A surface that mixes tryptophans and histidines with charged side chains poses a chemical problem: a binder must cover the greasy rings without leaving polar groups stranded away from water. The target here is such a surface on the bacterial CRISPR-associated endonuclease Cas2, and the binder is a nanobody.

Target sequence: MLLLISYDLSKPGRDYSTLHQAIQRVGTWWHCLESVWIVETNRQAIDVRDEIKKYIDANDKLVVLRVGGGWGTYNLDNDCNRWLETRM

Starting nanobody: QVQLVETGGGLVQPGGSLKLSCAASGSLSSFAYVGWYRQAPGKQRELVATMYLNSPAYSEDSVKGRFTISRDNAKNTVYLQMNSLKPEDTAVYYCNAIPGTGDLPDYWGQGTQVTVSS

Predicted complex (target, then binder):
Amino acid sequence: MLLLISYDLSKPGRDYSTLHQAIQRVGTWWHCLESVWIVETNRQAIDVRDEIKKYIDANDKLVVLRVGGGWGTYNLDNDCNRWLETRM
Amino acid sequence: QVQLVETGGGLVQPGGSLKLSCAASGSLSSFAYVGWYRQAPGKQRELVATMYLNSPAYSEDSVKGRFTISRDNAKNTVYLQMNSLKPEDTAVYYCNAIPGTGDLPDYWGQGTQVTVSS
């Protein structure tokens, strides 16, 4: 299934490499917008939320949503669109 | 397939400056994360600076204030401006690019030698 992960980080100039690696470990991933990821996983949205929140601060915001079906993009690269085309 | 080629290395005296360039054979706009690593003889490769999209994301403490990462999407090129160079900065510098999806591999350049010596 596909999960969308979106966040607001209150300190946007910090090293977020551990957050990125944690999201990448969830499954095959899409990160073609600054604060938006899509991951393919068998894990439930609540379980993914609980894992990812370990890597952000108490003032940060996070949502995890199951997504699928119709899609559209504007001004994204071909690789980004192909990932969606093959999985949505 | 994308290839990364670093240029701009060389021999420089302490306190000097160099500007490294990393040219990509494909569009850098498809890469969410670009960065510079370095490897001194007998040491592990270490992260120097990264850029997320068009903004700096991270710089190693030992280079903060001296090194600046930047990006020119029109030229498909990432830069590392290195000022106030020290002998400790002597290393092979590698360019790295991480694509926007996990279906593509991370890409690395061949490296460029920077030597800081009097």

Every structure and outcome below comes from computation, and none from experiment. Numbering runs sequentially along each chain and follows no antibody scheme. Each mutant is built on and compared with the reference, the best design so far, which at first is the starting nanobody. Swaps are always in the binder.

Problem: I98 in CDR3 only grazes target W29. What does I98M do?

Solution: The swap is predicted to be neutral, and the reference stays. The flexible methionine rests against W29, but binder S29 loses its hydrogen bond to target D77, so gain and loss may cancel.

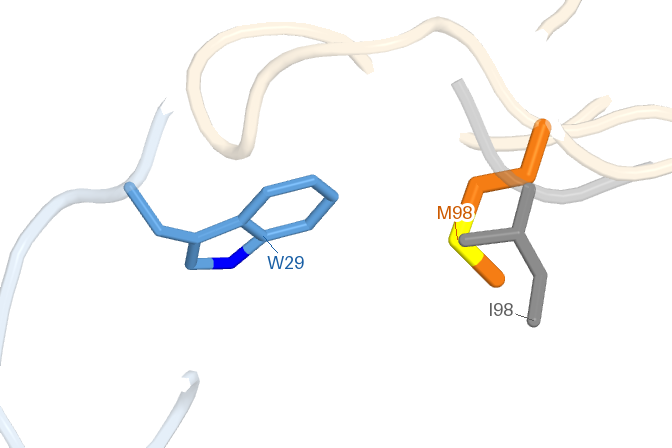
The I98M swap beside target W29, with the old side chain gray, the new one orange and target residues blue. Dashes in these pictures mark polar contacts in a single prediction; the description keeps to bonds found in a majority of the models.

Problem: Y52 in CDR2 lies against target H20 and H31. How does Y52N fare?

Solution: Predicted binding is reduced, and the swap is dropped. The mutant cannot be placed reliably on the target. Asparagine is probably too short to replace an aromatic ring that spans the histidines.

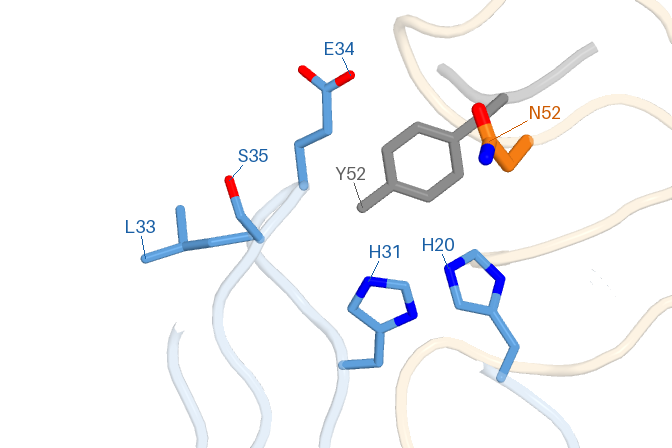
Y52N with target H20, H31 and E34.

Problem: P99 in CDR3 makes only glancing contact with target W29. What follows from P99L?

Solution: This swap is predicted to be deleterious and is set aside. No dependable binding geometry emerges, so contacts cannot explain the result, although losing proline may loosen the loop.

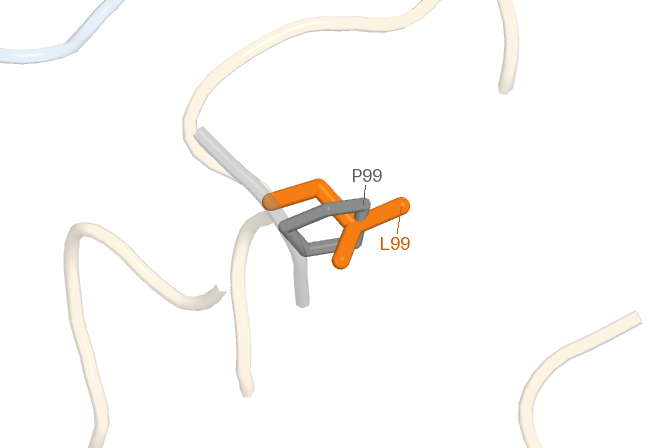
P99L, with no target residue near enough to be drawn.

Problem: T101 in CDR3 sits against target W30 and W83. What is the effect of T101L?

Solution: The mutant is computed to be unfavorable and is discarded, its position on the target uncertain. Leucine is greasier than threonine but branches farther from the backbone, a shape that may fit poorly beside these tryptophans.

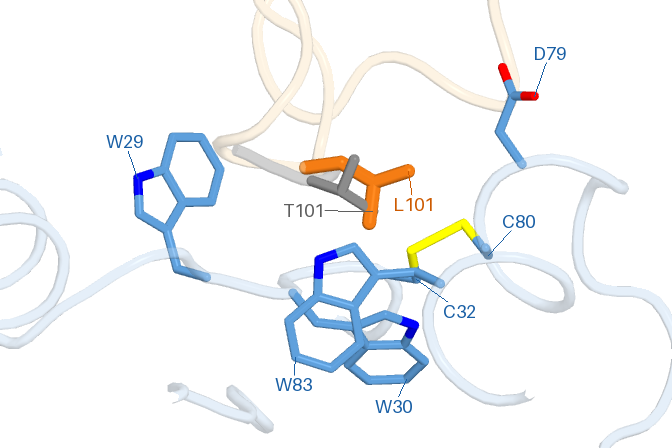
T101L among target W29, W30, D79 and W83.

Problem: P99 still just brushes target W29. What happens with P99Y?

Solution: Predicted binding is essentially unchanged, so the reference stands. The nanobody shifts, and Y99 meets target D79. Binder Y33 gains hydrogen bonds to target H20 and H31 and contact with W29, while binder S29 and S30 let go of target D77. One set of contacts seems to be traded for another, and bulk alone evidently does not explain the leucine result.

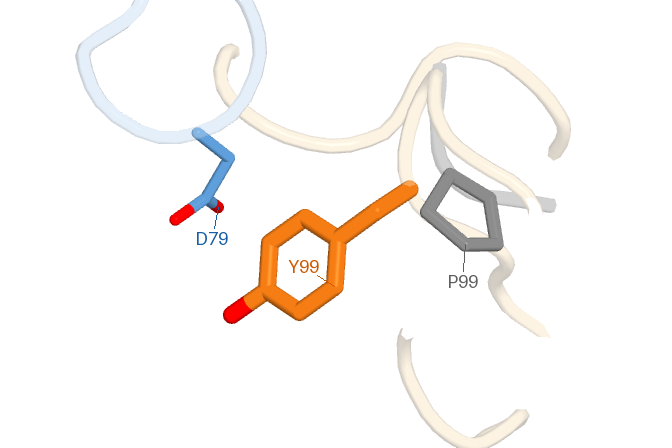
P99Y beside target D79.

Problem: Binder S29 in CDR1 hydrogen-bonds to target D77. What does S29R bring?

Solution: The swap is predicted to be tolerated, without earning a place in the reference. Arginine hydrogen-bonds to target N75 instead of pairing with the aspartate, apparently an even exchange.

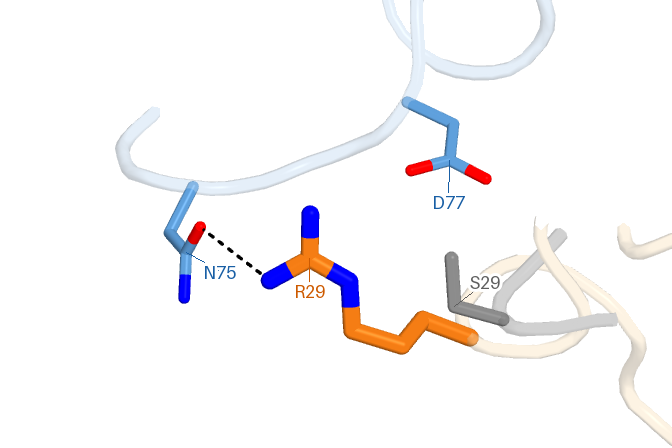
S29R with target N75 and D77.

Problem: Y58 in CDR2 touches target D15, and G102 in CDR3 forms a backbone-to-backbone hydrogen bond with target W29. How do Y58H and G102E fare together?

Solution: The pair is predicted to be damaging, and neither is kept. The modelled complex is too uncertain to read. Glutamate may be awkward so close to the target backbone, but the histidine could equally be responsible.

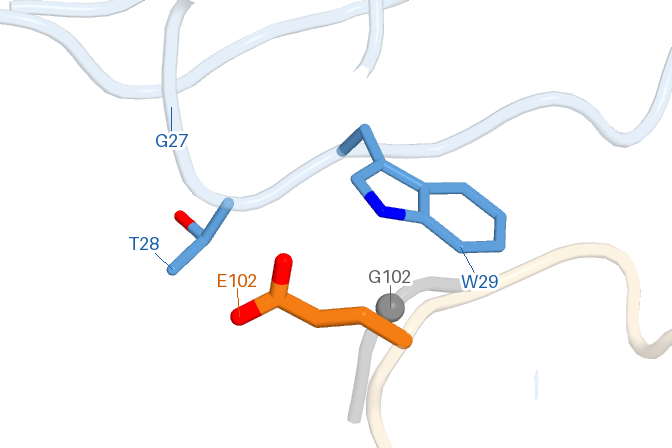
G102E near target G27, T28 and W29.

Problem: G102 holds target W29 through its backbone alone. What comes of G102S?

Solution: Predicted binding is improved, and this mutant becomes the reference. Serine keeps the backbone bond, adds a hydrogen bond from its side chain to the W29 backbone, and nestles against target T28 and W29. Binder S30 also gains a hydrogen bond to target D77. A small hydroxyl-bearing side chain seems well suited to the edge of this strand.

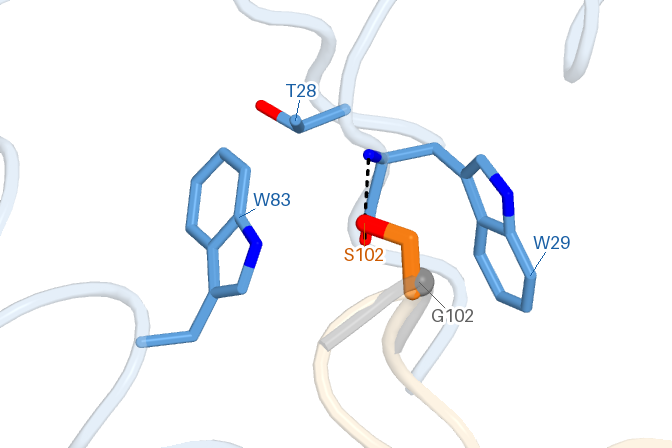
G102S with target T28, W29 and W83.

Problem: With S102 in place, P99 remains at the fringe of target W29. How does P99L behave in this setting?

Solution: Once more the swap is computed to be unfavorable, and proline stays. The mutant again has no trustworthy placement, leaving the cause unclear.

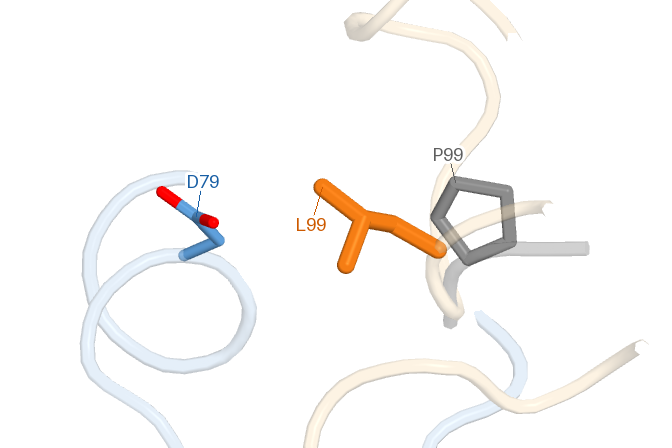
P99L near target D79.

Problem: L104 in CDR3 leans on target D79. What does L104F change?

Solution: The mutant is predicted to be neutral and is not adopted. Phenylalanine touches the same aspartate, while binder A32 loses contact with target H31. The ring appears to offer nothing that leucine lacks.

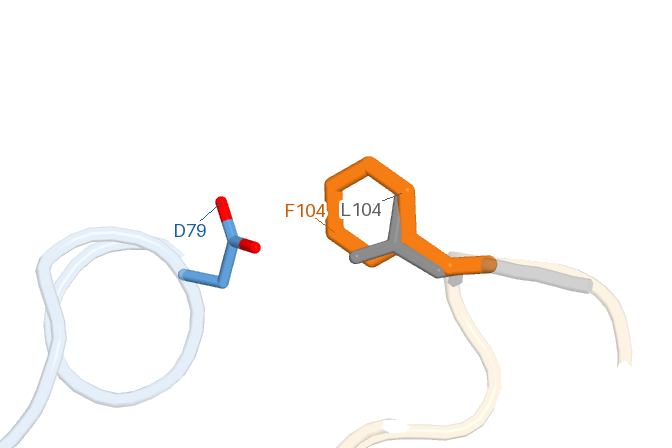
L104F beside target D79.

Problem: In CDR3, G100 shares a backbone hydrogen bond with target H31, and T101 contacts target W30 and W83. What do G100R and T101I do together?

Solution: The combination is predicted to be advantageous, and both swaps enter the reference. R100 retains the backbone bond, adds a side-chain hydrogen bond to the H31 backbone, and lies along target C32. I101 keeps the tryptophans and reaches target D79. Binder Y33 now touches and hydrogen-bonds to target H20, although binder S30, A32 and Y58 lose packing against target D77, H31 and D15, respectively. A tighter grip on the central strand may explain the gain, but this mutant cannot divide the credit.

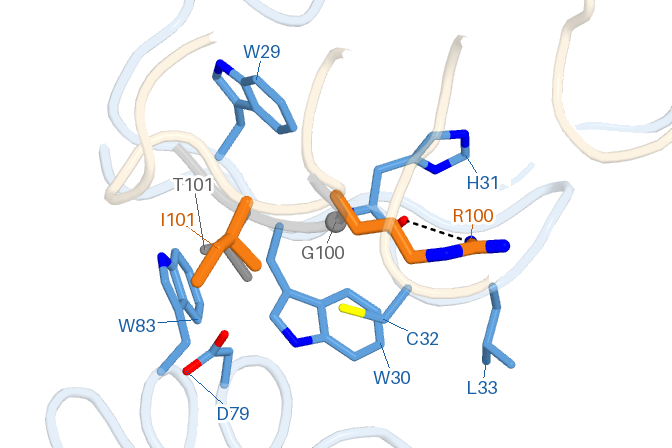
G100R and T101I with target W30, H31, C32, D79 and W83.

Problem: L104 still rests on target D79. What does L104F do alongside R100 and I101?

Solution: This time predicted binding is reduced, so leucine remains. F104 keeps the D79 contact and binder S102 picks up target T28, but binder S30 loses its hydrogen bond to target D77. The ring may nudge the binder slightly, at a cost that depends on the surrounding sequence.

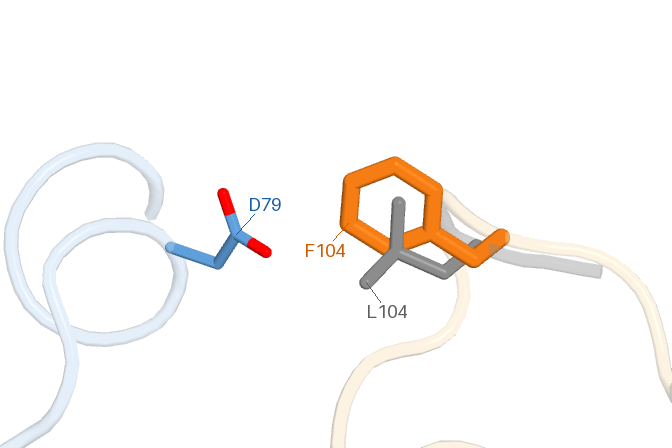
L104F next to target D79.

Problem: Binder Y52 now lies against target H20 and H31 and hydrogen-bonds to H31 and the E34 backbone, while binder S102 bonds to the backbone of target W29. What is the result of Y52F with S102A?

Solution: Together they are predicted to be deleterious, and the reference is retained. F52 touches only target E34. A102 keeps its backbone bond and contacts T28 and W29, but has no side-chain bond. Binder R100 moves its side-chain bond from target H31 to C32 and touches C80, and binder Y58 regains target D15. Each swap removes a bonded hydroxyl, so either or both may account for the loss.

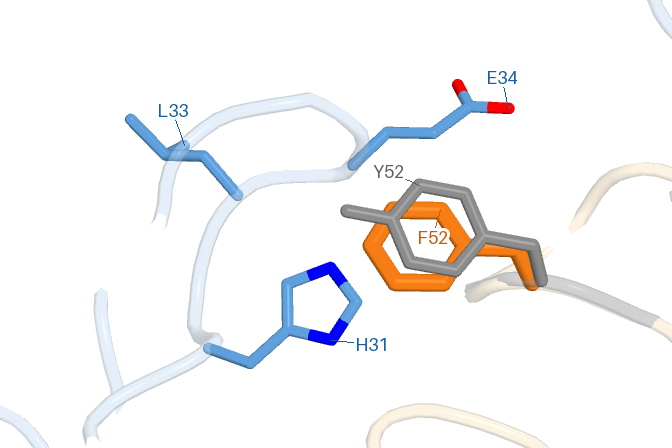
Y52F with target H31, L33 and E34, the old binder laid onto the new pose.

Problem: Binder Y52 engages target H20, H31 and E34, and binder I101 contacts target W30, D79 and W83. How does Y52F fare with I101L?

Solution: Predicted binding is sharply reduced, and both swaps are dropped. No credible arrangement of the complex is found. The missing hydroxyl and leucine's shape, unfavorable earlier at 101, may both contribute.

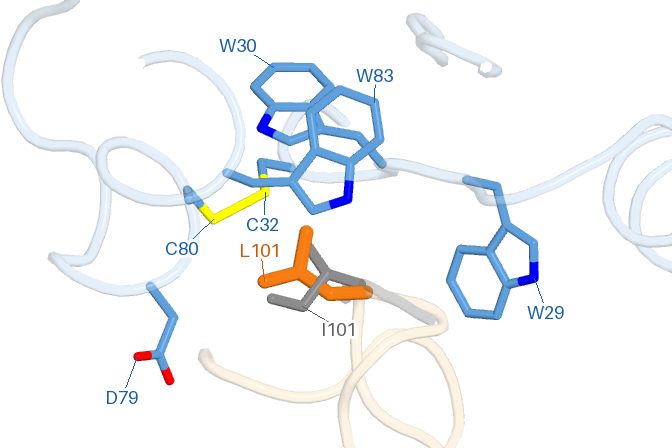
I101L among target W30, C32, D79 and W83.

Problem: Binder A32 in CDR1 scarcely reaches target H31. What does A32M do?

Solution: The swap is predicted to be strongly beneficial, giving a new reference. Methionine stretches across target W29, H31 and W37, while binder Y33 gains contact with target S17 and binder S102 with target T28. The long, pliable, sulfur-containing chain probably covers aromatic surface that alanine leaves bare.

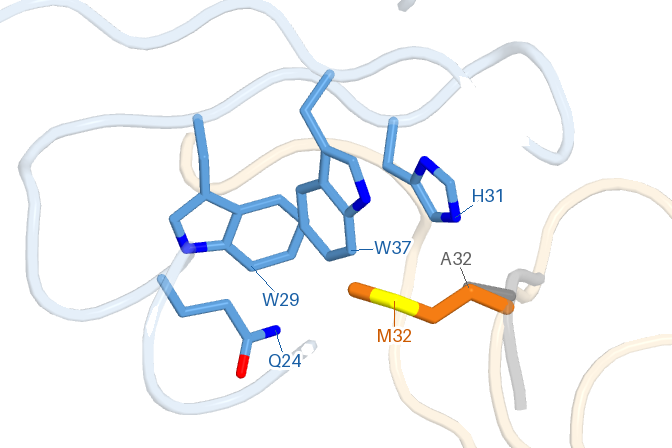
A32M with target Q24, W29, H31 and W37.

Problem: Y33 in CDR1 touches target S17 and H20 and hydrogen-bonds to H20, and L53 in CDR2 lies against target E34. What follows from Y33F with L53K?

Solution: The mutant is computed to be highly unfavorable and is not kept. F33 still meets H20 but loses the hydrogen bond and the S17 contact. K53 touches E34 without forming a salt bridge. The lost hydroxyl is a plausible cause, though lysine may share the blame.

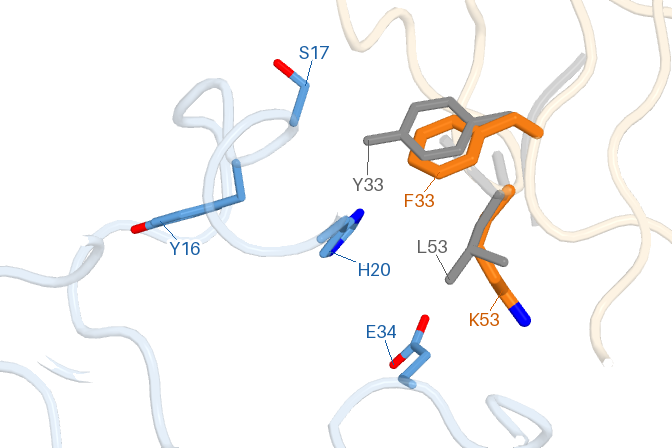
Y33F and L53K with target S17, H20 and E34.

Problem: Binder I101 contacts target W30, D79 and W83. What happens with I101T, a return to the starting residue?

Solution: Predicted binding is about the same, and isoleucine stays. Threonine gives up D79 but keeps the tryptophans. Both residues branch at the beta carbon, unlike leucine, so shape seems to matter more than greasiness. The result also hints that R100 supplies much of the earlier joint gain, though M32 has since changed the setting.

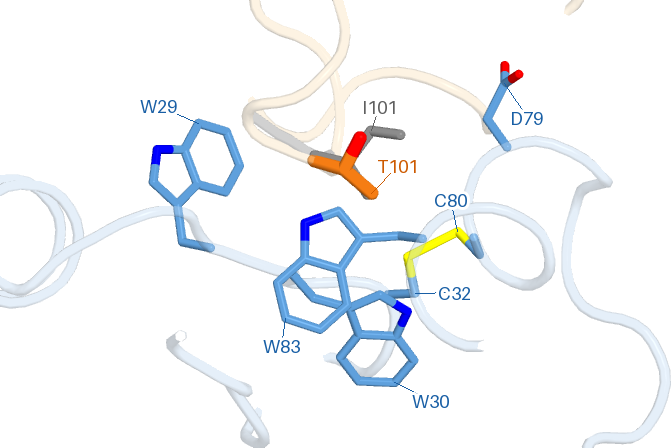
I101T among target W30, D79 and W83.

Problem: Binder S29 now only skims target D77, while binder Y33 holds target S17 and H20. What do S29F and Y33R do?

Solution: The pair is predicted to be severely damaging and is discarded. F29 stays marginal, and R33 loses H20 and hardly reaches S17. Binder Y52 loses its hold on target H31 and its bond to the E34 backbone, though binder Y58 regains target D15. Disruption around the histidines is the likelier explanation, but neither swap is tested alone.

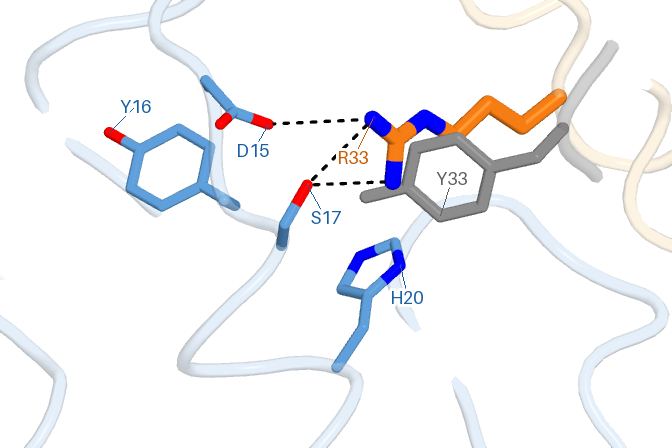
Y33R near target D15, Y16, S17 and H20.

Problem: Binder S102 touches target T28 and W29, bonding to the W29 backbone through both its main chain and its hydroxyl. What is the effect of S102M?

Solution: Predicted binding is reduced, so serine is retained. Methionine preserves the packing and the main-chain bond but cannot replace the hydroxyl's bond, and binder Y33 slips off target S17. This position seems to reward a polar contact more than added bulk.

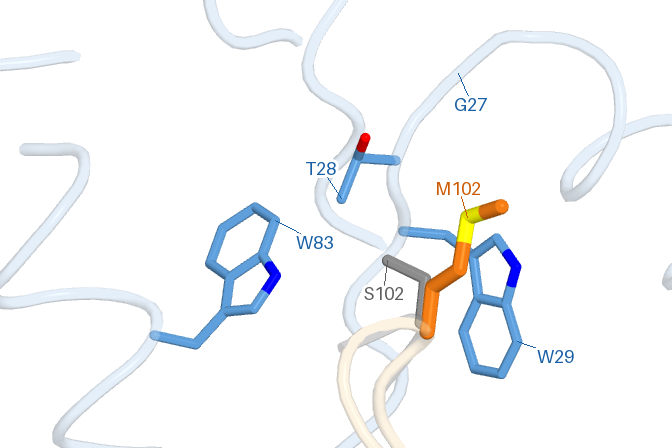
S102M with target T28, W29 and W83.

The best design overall carries A32M, G100R, T101I and G102S. Its predicted binding is greatly improved over the start, and its modelled interface is of moderate confidence.

Final nanobody: QVQLVETGGGLVQPGGSLKLSCAASGSLSSFMYVGWYRQAPGKQRELVATMYLNSPAYSEDSVKGRFTISRDNAKNTVYLQMNSLKPEDTAVYYCNAIPRISDLPDYWGQGTQVTVSS

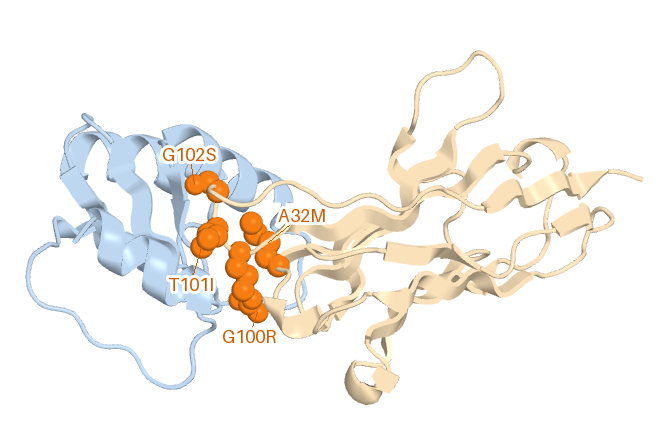
The whole final complex, with the target pale blue, the binder pale orange and the side chains that differ from the start as orange spheres.

The predictions favor a binder that pairs CDR3 with the target backbone at W29 and H31 and covers the neighboring rings. Binder position 102 suits a small hydroxyl-bearing residue, and 101 a beta-branched one against target W30 and W83. Arginine at 100 adds a bond to the target backbone, though it is never tested alone. The clearest single gain comes from a long, flexible, nonpolar side chain at binder position 32, spanning target W29, H31 and W37.

Around target H20 and H31, the predictions favor keeping tyrosines at binder positions 33 and 52, offering both ring and hydroxyl, although most of that evidence comes from paired swaps. At the rim, binder S30 bonds to target D77, binder D103 forms a salt bridge with target R87, and binder L53 and L104 rest on target E34 and D79.

The predictions disfavor leucine at binder positions 99 and 101, asparagine at 52 and methionine at 102, and phenylalanine at 104 is neutral at best. Placing a positive charge near an acidic target residue, as at binder positions 29 and 53, yields no modelled salt bridge.